# Tuning a minibinder against an SCP-2 sterol transfer protein

The target is an SCP-2 sterol transfer family protein from Jatrophihabitans endophyticus. Its site sets leucines and valines among charged arginines, alongside the edge of a strand. A binder has to cover the greasy patches without stranding the polar groups beside them. The starting design is a 74-residue minibinder with three helices and a short strand. Every structure and outcome here is a computed prediction, plausible but unverified by measurement.

Target sequence: MATVEECEDALHRLATRLSDNGEAAPRQARVRRTLSCTVRDLGVVFTGLLDDGKLTGIARASDPQAQVRLELGSDDLLELVDGSLRIGPALATGRVKVGAGVRDLLLLRSLL

Starting binder: MKISEEKKKEIDELMERFIRKHPGMKNPEDVEFDGVPESPSQDMIRMLEVAEDVSYEELYEMWIEAFKKVKKEQ

The predicted pose of the binder on its target:
Amino acid sequence: MATVEECEDALHRLATRLSDNGEAAPRQARVRRTLSCTVRDLGVVFTGLLDDGKLTGIARASDPQAQVRLELGSDDLLELVDGSLRIGPALATGRVKVGAGVRDLLLLRSLL
Amino acid sequence: MKISEEKKKEIDELMERFIRKHPGMKNPEDVEFDGVPESPSQDMIRMLEVAEDVSYEELYEMWIEAFKKVKKEQ
Repeated sequence: MATVEECEDALHRLATRLSDNGEAAPRQARVRRTLSCTVRDLGVVFTGLLDDGKLTGIARASDPQAQVRLELGSDDLLELVDGSLRIGPALATGRVKVGAGVRDLLLLRSLL
Repeated sequence: MKISEEKKKEIDELMERFIRKHPGMKNPEDVEFDGVPESPSQDMIRMLEVAEDVSYEELYEMWIEAFKKVKKEQ
């Protein structure tokens, strides 16, 4: 079980990694999407904005109408960000739930 | 970047099955994914497992072609 602070730090690490990808982002991935991430075991929600391949605006907030909606445990969030948990297997075993358009699902996979 | 013919065939079949379970959708970008039991999502989940090494660009192109193929059959 990770802490809220560890989860927030992991999201900032992801944001830094995506920022380092700069102009490498594919043209088809230049979209603007609102995100929410519910951390089940901590009872906290993080929101953010995916814009032009960059993750910004990470906050502890609620956005039930976010365009991309994740739900997972705190340890799974850390593993997903670190790359030790792949999103396909995570979905198949029920460790992660995702609500998104299919294009956004494929995009999310490519960023992780 | 290039995938085997067998893997491409499996991905195509999974995408087509998923699309057939959304007959009211007119645009490929309007199709919603969820992980709900009894939903078509199982085909897309399996597709994601098979396609771990396939780029976003290739998968999206395959998705567009699969959608067009299924809609033309209807």

## Y56F

Binder Y56, in helix 3, rests on target A29, L106 and L107 and hydrogen bonds to R103. In silico, the Y56F variant's affinity improves over the starting design, and the mutation is kept. Phenylalanine gives up the hydrogen bond and A29, stays on both leucines and reaches Q28 and S110. This patch probably values the nonpolar ring more than the hydroxyl.

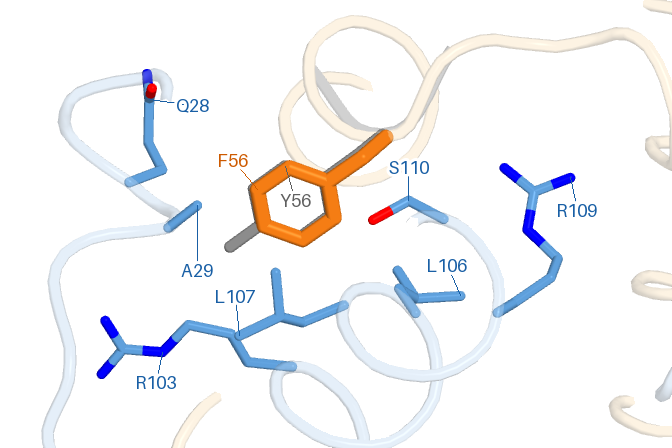
Y56F near target R103, L106 and L107, with the old side chain gray, the new one orange and target residues blue. Here and below, any dashes link polar atoms that lie close in one sampled model; the discussion ignores those that don't recur across predictions.

## E29D

Binder loop residue E29 forms a salt bridge with target R103. Scoring E29D suggests poorer binding, so it is dropped. Aspartate only grazes R103, probably because it is one methylene too short to hold the bridge.

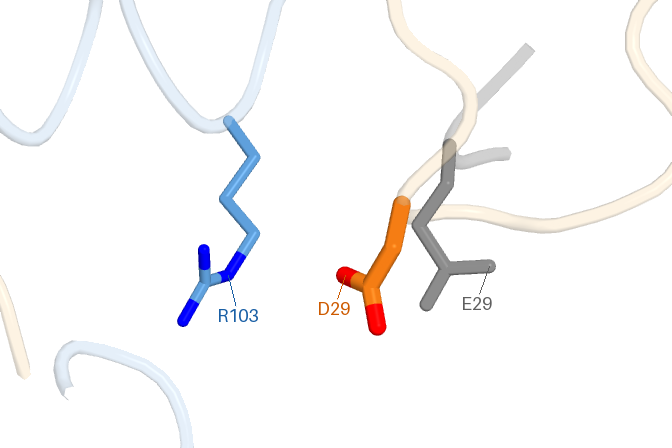
E29D beside target R103.

## V31L+P37G+Q42L+F56Y

Binder V31 lies against target V102, and their backbones hydrogen bond. P37 brushes target L91, Q42 has no lasting contact, and F56 covers L106 and L107. These mutations likely make a much looser binder than the best design so far. Y56 recovers its bond to R103, but L31 loses the backbone bond and G37 leaves the target. Weaker backbone pairing may add to the cost of restoring tyrosine.

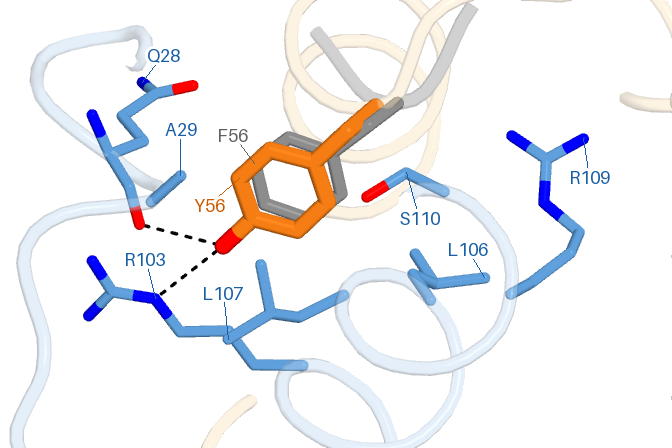
F56Y near target Q28, R103, L106 and L107.

## L48Y

Binder L48, in helix 2, sits against target L105. Carrying L48Y, the binder forms a far weaker predicted interaction than the best design so far. Yet tyrosine touches target I87, L91, L105 and R109 and hydrogen bonds to the backbone of the last two. Added contacts need not mean a better fit: the ring may be too bulky here, and binder E52 loses target R86.

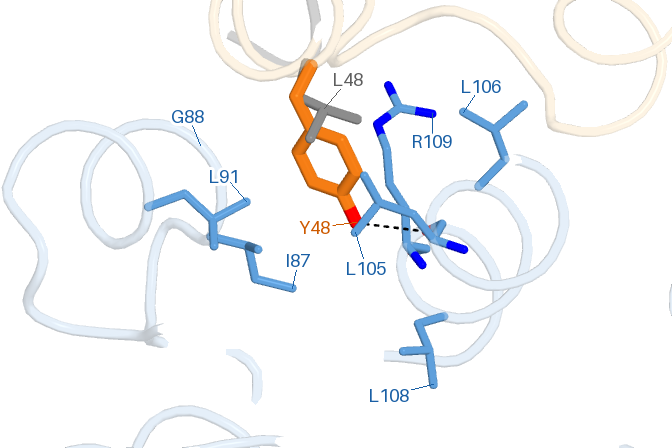
L48Y among target I87, L91, L105 and R109.

## F18L+E32L+E49Q+V54T

Binder F18 grazes target V102, E32 grazes A100 and G101, and E49 rests on A92. The backbone of binder V54 bonds to target R109. The variant's predicted affinity decreases. T54 keeps that bond and L32 reaches V102, but L18 loses contact and Q49 only skims A92. Binder I45 also leaves target L91, so thinner packing by helix 2 may contribute.

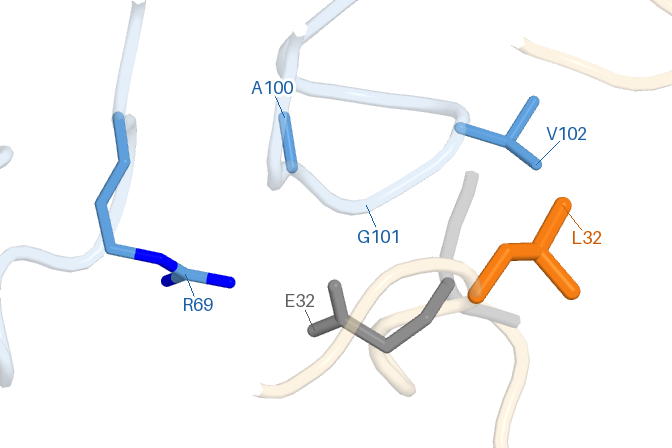
E32L near target R69, A100, G101 and V102.

## E32M+G35S+V36Y+W63Y

Binder E32 skims target A100 and G101, G35 pairs with the backbone of V98, V36 has no lasting contact, and W63 covers V102. Modelled binding after these mutations is stronger, and all four join Y56F in the best design so far.

M32 settles on target A100 and G101, while S35 adds a side-chain bond to the V98 backbone. Y36 spreads over target E71, K97, V98 and G99, and Y63 still covers V102. Better coverage of the target's strands is a plausible reason, though the credit cannot be divided.

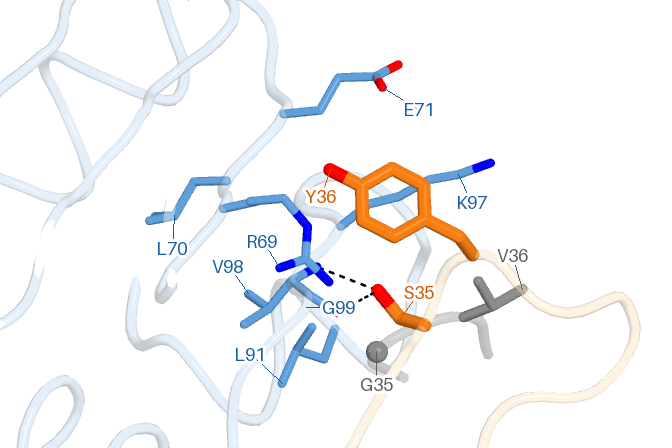
V36Y and G35S near target E71, K97, V98 and G99, with the old binder laid onto the new pose.

## D34Q+L48Q+E49Y+Y63I

Binder D34 brushes target R69, V98 and G99. L48 meets target L105, E49 lies on G88 and P89, and Y63 covers V102. In silico, affinity falls far below that of the best design so far. The complex has no reliable arrangement from which to read new contacts. A polar glutamine against L105 is one possible cause.

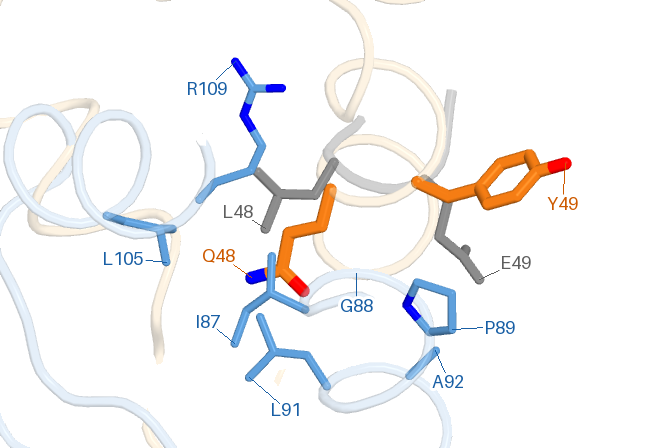
L48Q and E49Y near target G88, P89 and L105, with the variant laid onto the earlier design's pose.

## V50L

Binder V50, in helix 2, makes no lasting contact with the target. Scoring V50L suggests much poorer binding. Leucine makes no contact either, but binder Y36 loses target E71, V98 and G99. The effect is presumably indirect, perhaps through a shift in the binder's own packing.

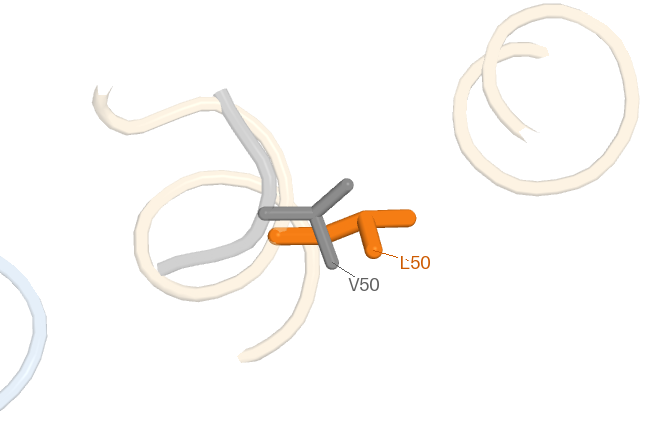
V50L, with no target residue close enough to be drawn.

## S35F+Y36M+F56M+Y60H

Binder S35 and Y36 hold the target strand around V98. F56 and Y60 share target Q28, R103 and L106, with F56 also reaching P26, A29 and L107. The mutations likely make a far looser binder. F35 loses the hydrogen bonds to V98, M36 retains only K97, and binder V31 leaves V102. M56 and H60 each cover less of the target, although H60 bonds to Q28. Both regions probably suffer.

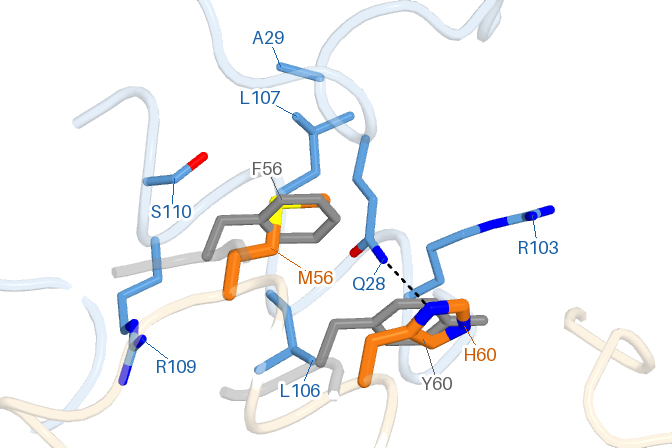
F56M and Y60H near target Q28, R103, L106 and L107.

## F18K+V31L+E52D+V54D

Binder F18 and V31 touch target V102. E52 forms a salt bridge with target R86, and the backbones of E52 and V54 bond to R109. Carrying these mutations, the binder is predicted to interact far more weakly, with no dependable placement on the target. Charges replacing the hydrophobic F18 and V54 could disturb the fold or the interface, but the cause is unresolved.

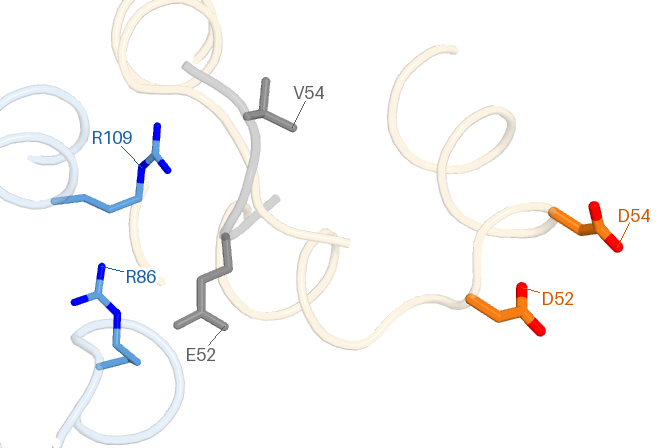
E52D and V54D near target R86 and R109, with the variant laid onto the earlier design's pose.

## F33W+E49S+F56M+Y63F

Binder F33 lies on target L91 and L105 and pairs with the A100 backbone. E49 meets target G88 and P89, F56 the patch around L106, and Y63 V102. Predicted affinity decreases sharply. W33 leaves L91 and now pairs with V98, while binder V31 loses its bond to V102, suggesting a displaced strand. S49 loses contact, M56 covers less, and F63 stays on V102.

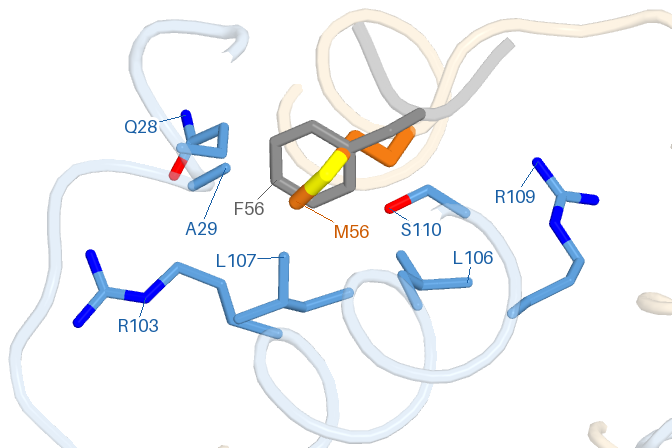
F56M near target Q28, L106 and L107.

## V31T+E49K+A51E+E52D

Binder V31 pairs with target V102, and E49 rests on G88 and P89. The backbones of binder A51 and E52 bond to target R109, and E52 bridges to R86. Computed binding after these mutations is much weaker. K49 and E51 preserve the old contacts, and D52 keeps the salt bridge but loses R109. T31 only brushes V102, and binder Y36 sheds most of its contacts, so a loosened strand region may be responsible.

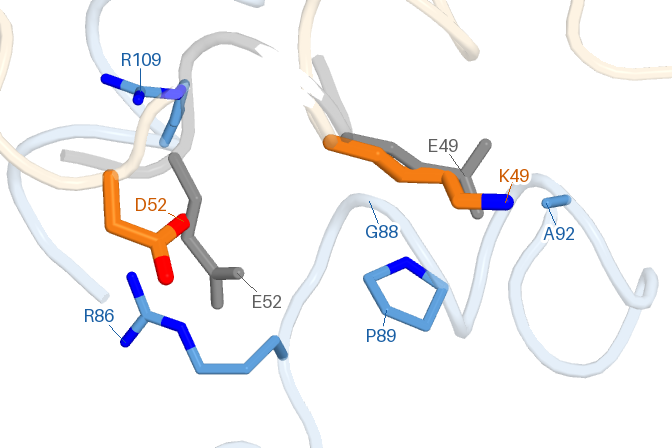
E49K and E52D near target R86, G88, P89 and R109.

## N27S+S35G+Y36G+Y63M

Binder N27 has no lasting contact, S35 bonds to target V98, Y36 covers the strand surface around it, and Y63 meets V102. In silico, affinity declines steeply relative to the best design so far. G35 keeps only the backbone pairing, G36 merely grazes target L91 and V96, and M63 skims V102. Paired glycines probably cost both packing and loop rigidity.

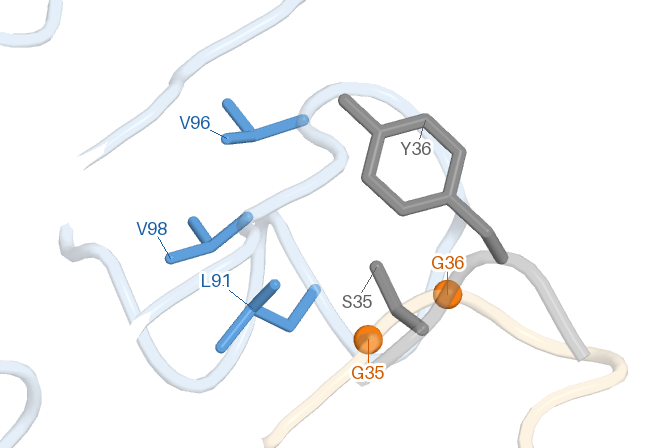
Y36G and S35G near target L91, V96 and V98, with the old binder laid onto the new pose.

## Y36L

Binder Y36 spans target E71, K97, V98 and G99. Scoring Y36L suggests poorer binding. Leucine finds no stable contact, and farther away binder E52 loses its salt bridge to target R86. This lone mutation supports a role for the tyrosine itself: a flat ring with a polar tip probably suits this partly charged surface better than a branched aliphatic group.

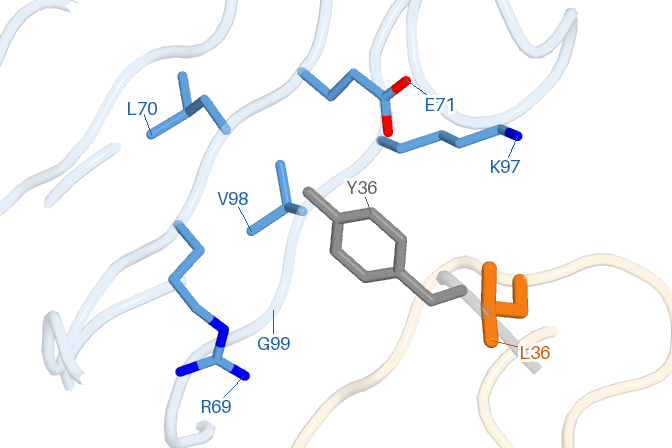
Y36L near target E71, K97, V98 and G99.

## L48V+E49L+F56I+E57A

Binder L48 touches target L105, E49 meets G88 and P89, F56 covers the patch around L106, and E57 rests on P26. These mutations likely loosen binding greatly. V48 and L49 keep the same partners, but I56 retains only L106, shifting toward R109 and S110, and A57 loses contact. The smaller side chains in helix 3 may leave too much uncovered.

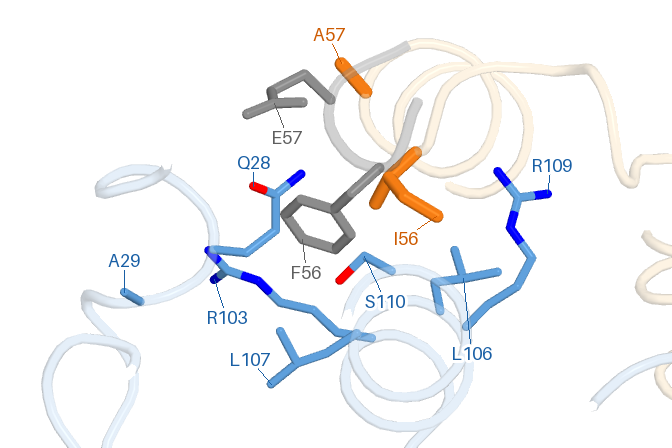
F56I and E57A near target Q28, R103, L106 and L107.

## F18L+M44R+E57K+Y63V

Binder F18, M44 and Y63 converge on target V102, while E57 touches P26. Carrying these mutations, the binder forms a far weaker modelled interaction, and its position on the target is uncertain. Shrinking two aromatics and introducing arginine plausibly dismantles the hydrophobic enclosure around V102.

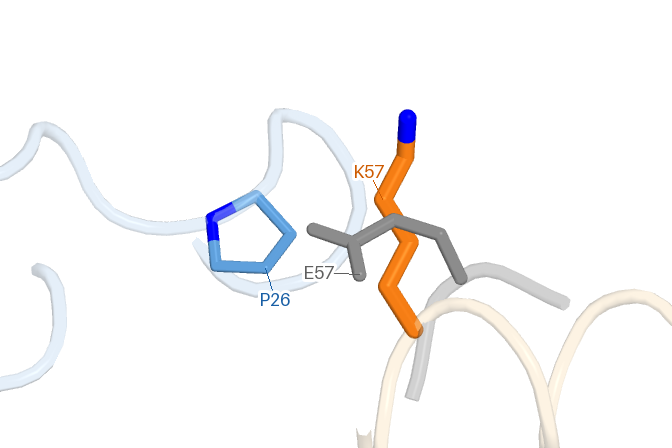
E57K near target P26, with the variant laid onto the earlier design's pose.

## E29D+S39N+E49I+E57D

In the best design so far, binder E29 and S39 have no lasting contacts, E49 lies on target G88 and P89, and E57 touches P26. The variant's predicted affinity increases, and all four mutations are kept. I49 covers the same pair, D29 grazes R103, D57 grazes P26 and Q28, and N39 stays clear.

Isoleucine may suit the nonpolar glycine and proline surface, but the contacts do not explain the gain, and the similar E49L appeared in a much poorer candidate. E29D, unfavorable earlier, may be tolerated now because there is no salt bridge left to lose.

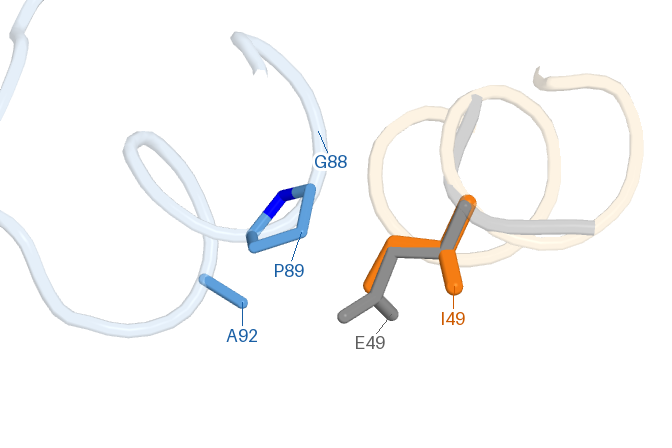
E49I beside target G88, P89 and A92.

## V31L+S35L+F56M+L59Q

Binder V31 and S35 hydrogen bond to target V102 and V98 respectively, while F56 and L59 both cover L106. Predicted binding after these mutations is much weaker than for the best design so far. L31 and L35 lose those hydrogen bonds, and M56 leaves target P26 and R103. Q59 gains a bond to R109, which probably cannot offset the lost pairing and packing.

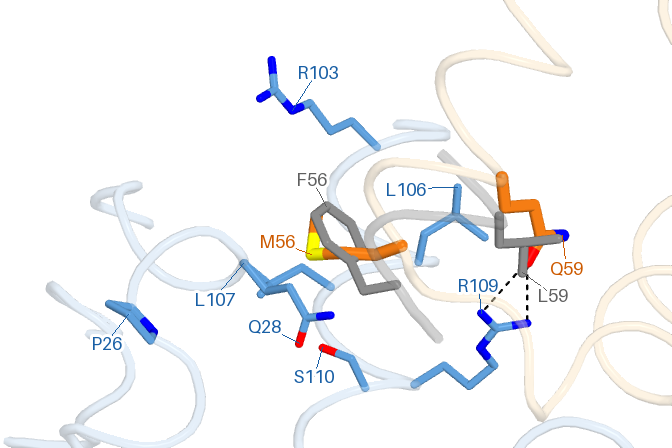
F56M and L59Q near target R103, L106, L107 and R109.

## What this target wants from a binder

The best design overall carries E29D+E32M+G35S+V36Y+S39N+E49I+Y56F+E57D+W63Y. It is predicted to bind far better than the starting design, with a confidently modelled interface.

Final binder: MKISEEKKKEIDELMERFIRKHPGMKNPDDVMFDSYPENPSQDMIRMLIVAEDVSFDELYEMYIEAFKKVKKEQ

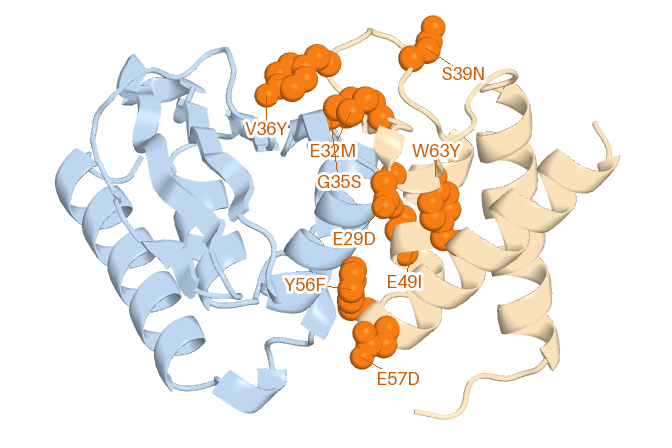
The whole final complex, with the target pale blue, the binder pale orange and side chains that differ from the start as orange spheres.

The predictions favor backbone pairing of binder V31, F33 and S35 with target V102, A100 and V98. They favor a small residue at binder position 35 and tyrosine at 36, lying across the target's strands.

Hydrophobic side chains carry much of the remaining modelled interface. Binder F18, V31, M44 and Y63 surround target V102, F33 and L48 meet L105, and I45 and I49 cover the stretch from G88 to A92. Phenylalanine is preferred to tyrosine at binder position 56, covering target L106 with L59 and Y60. On the polar side, binder E52 pairs with target R86, and the backbones of A51, E52 and V54 hold R109.

The predictions argue most directly against tyrosine at binder position 48 and leucine at 36 or 50, each tested alone. Replacing V31, enlarging S35, using an aliphatic residue at 56 and placing charge around target V102 also look unfavorable, though that evidence comes only from combined mutations.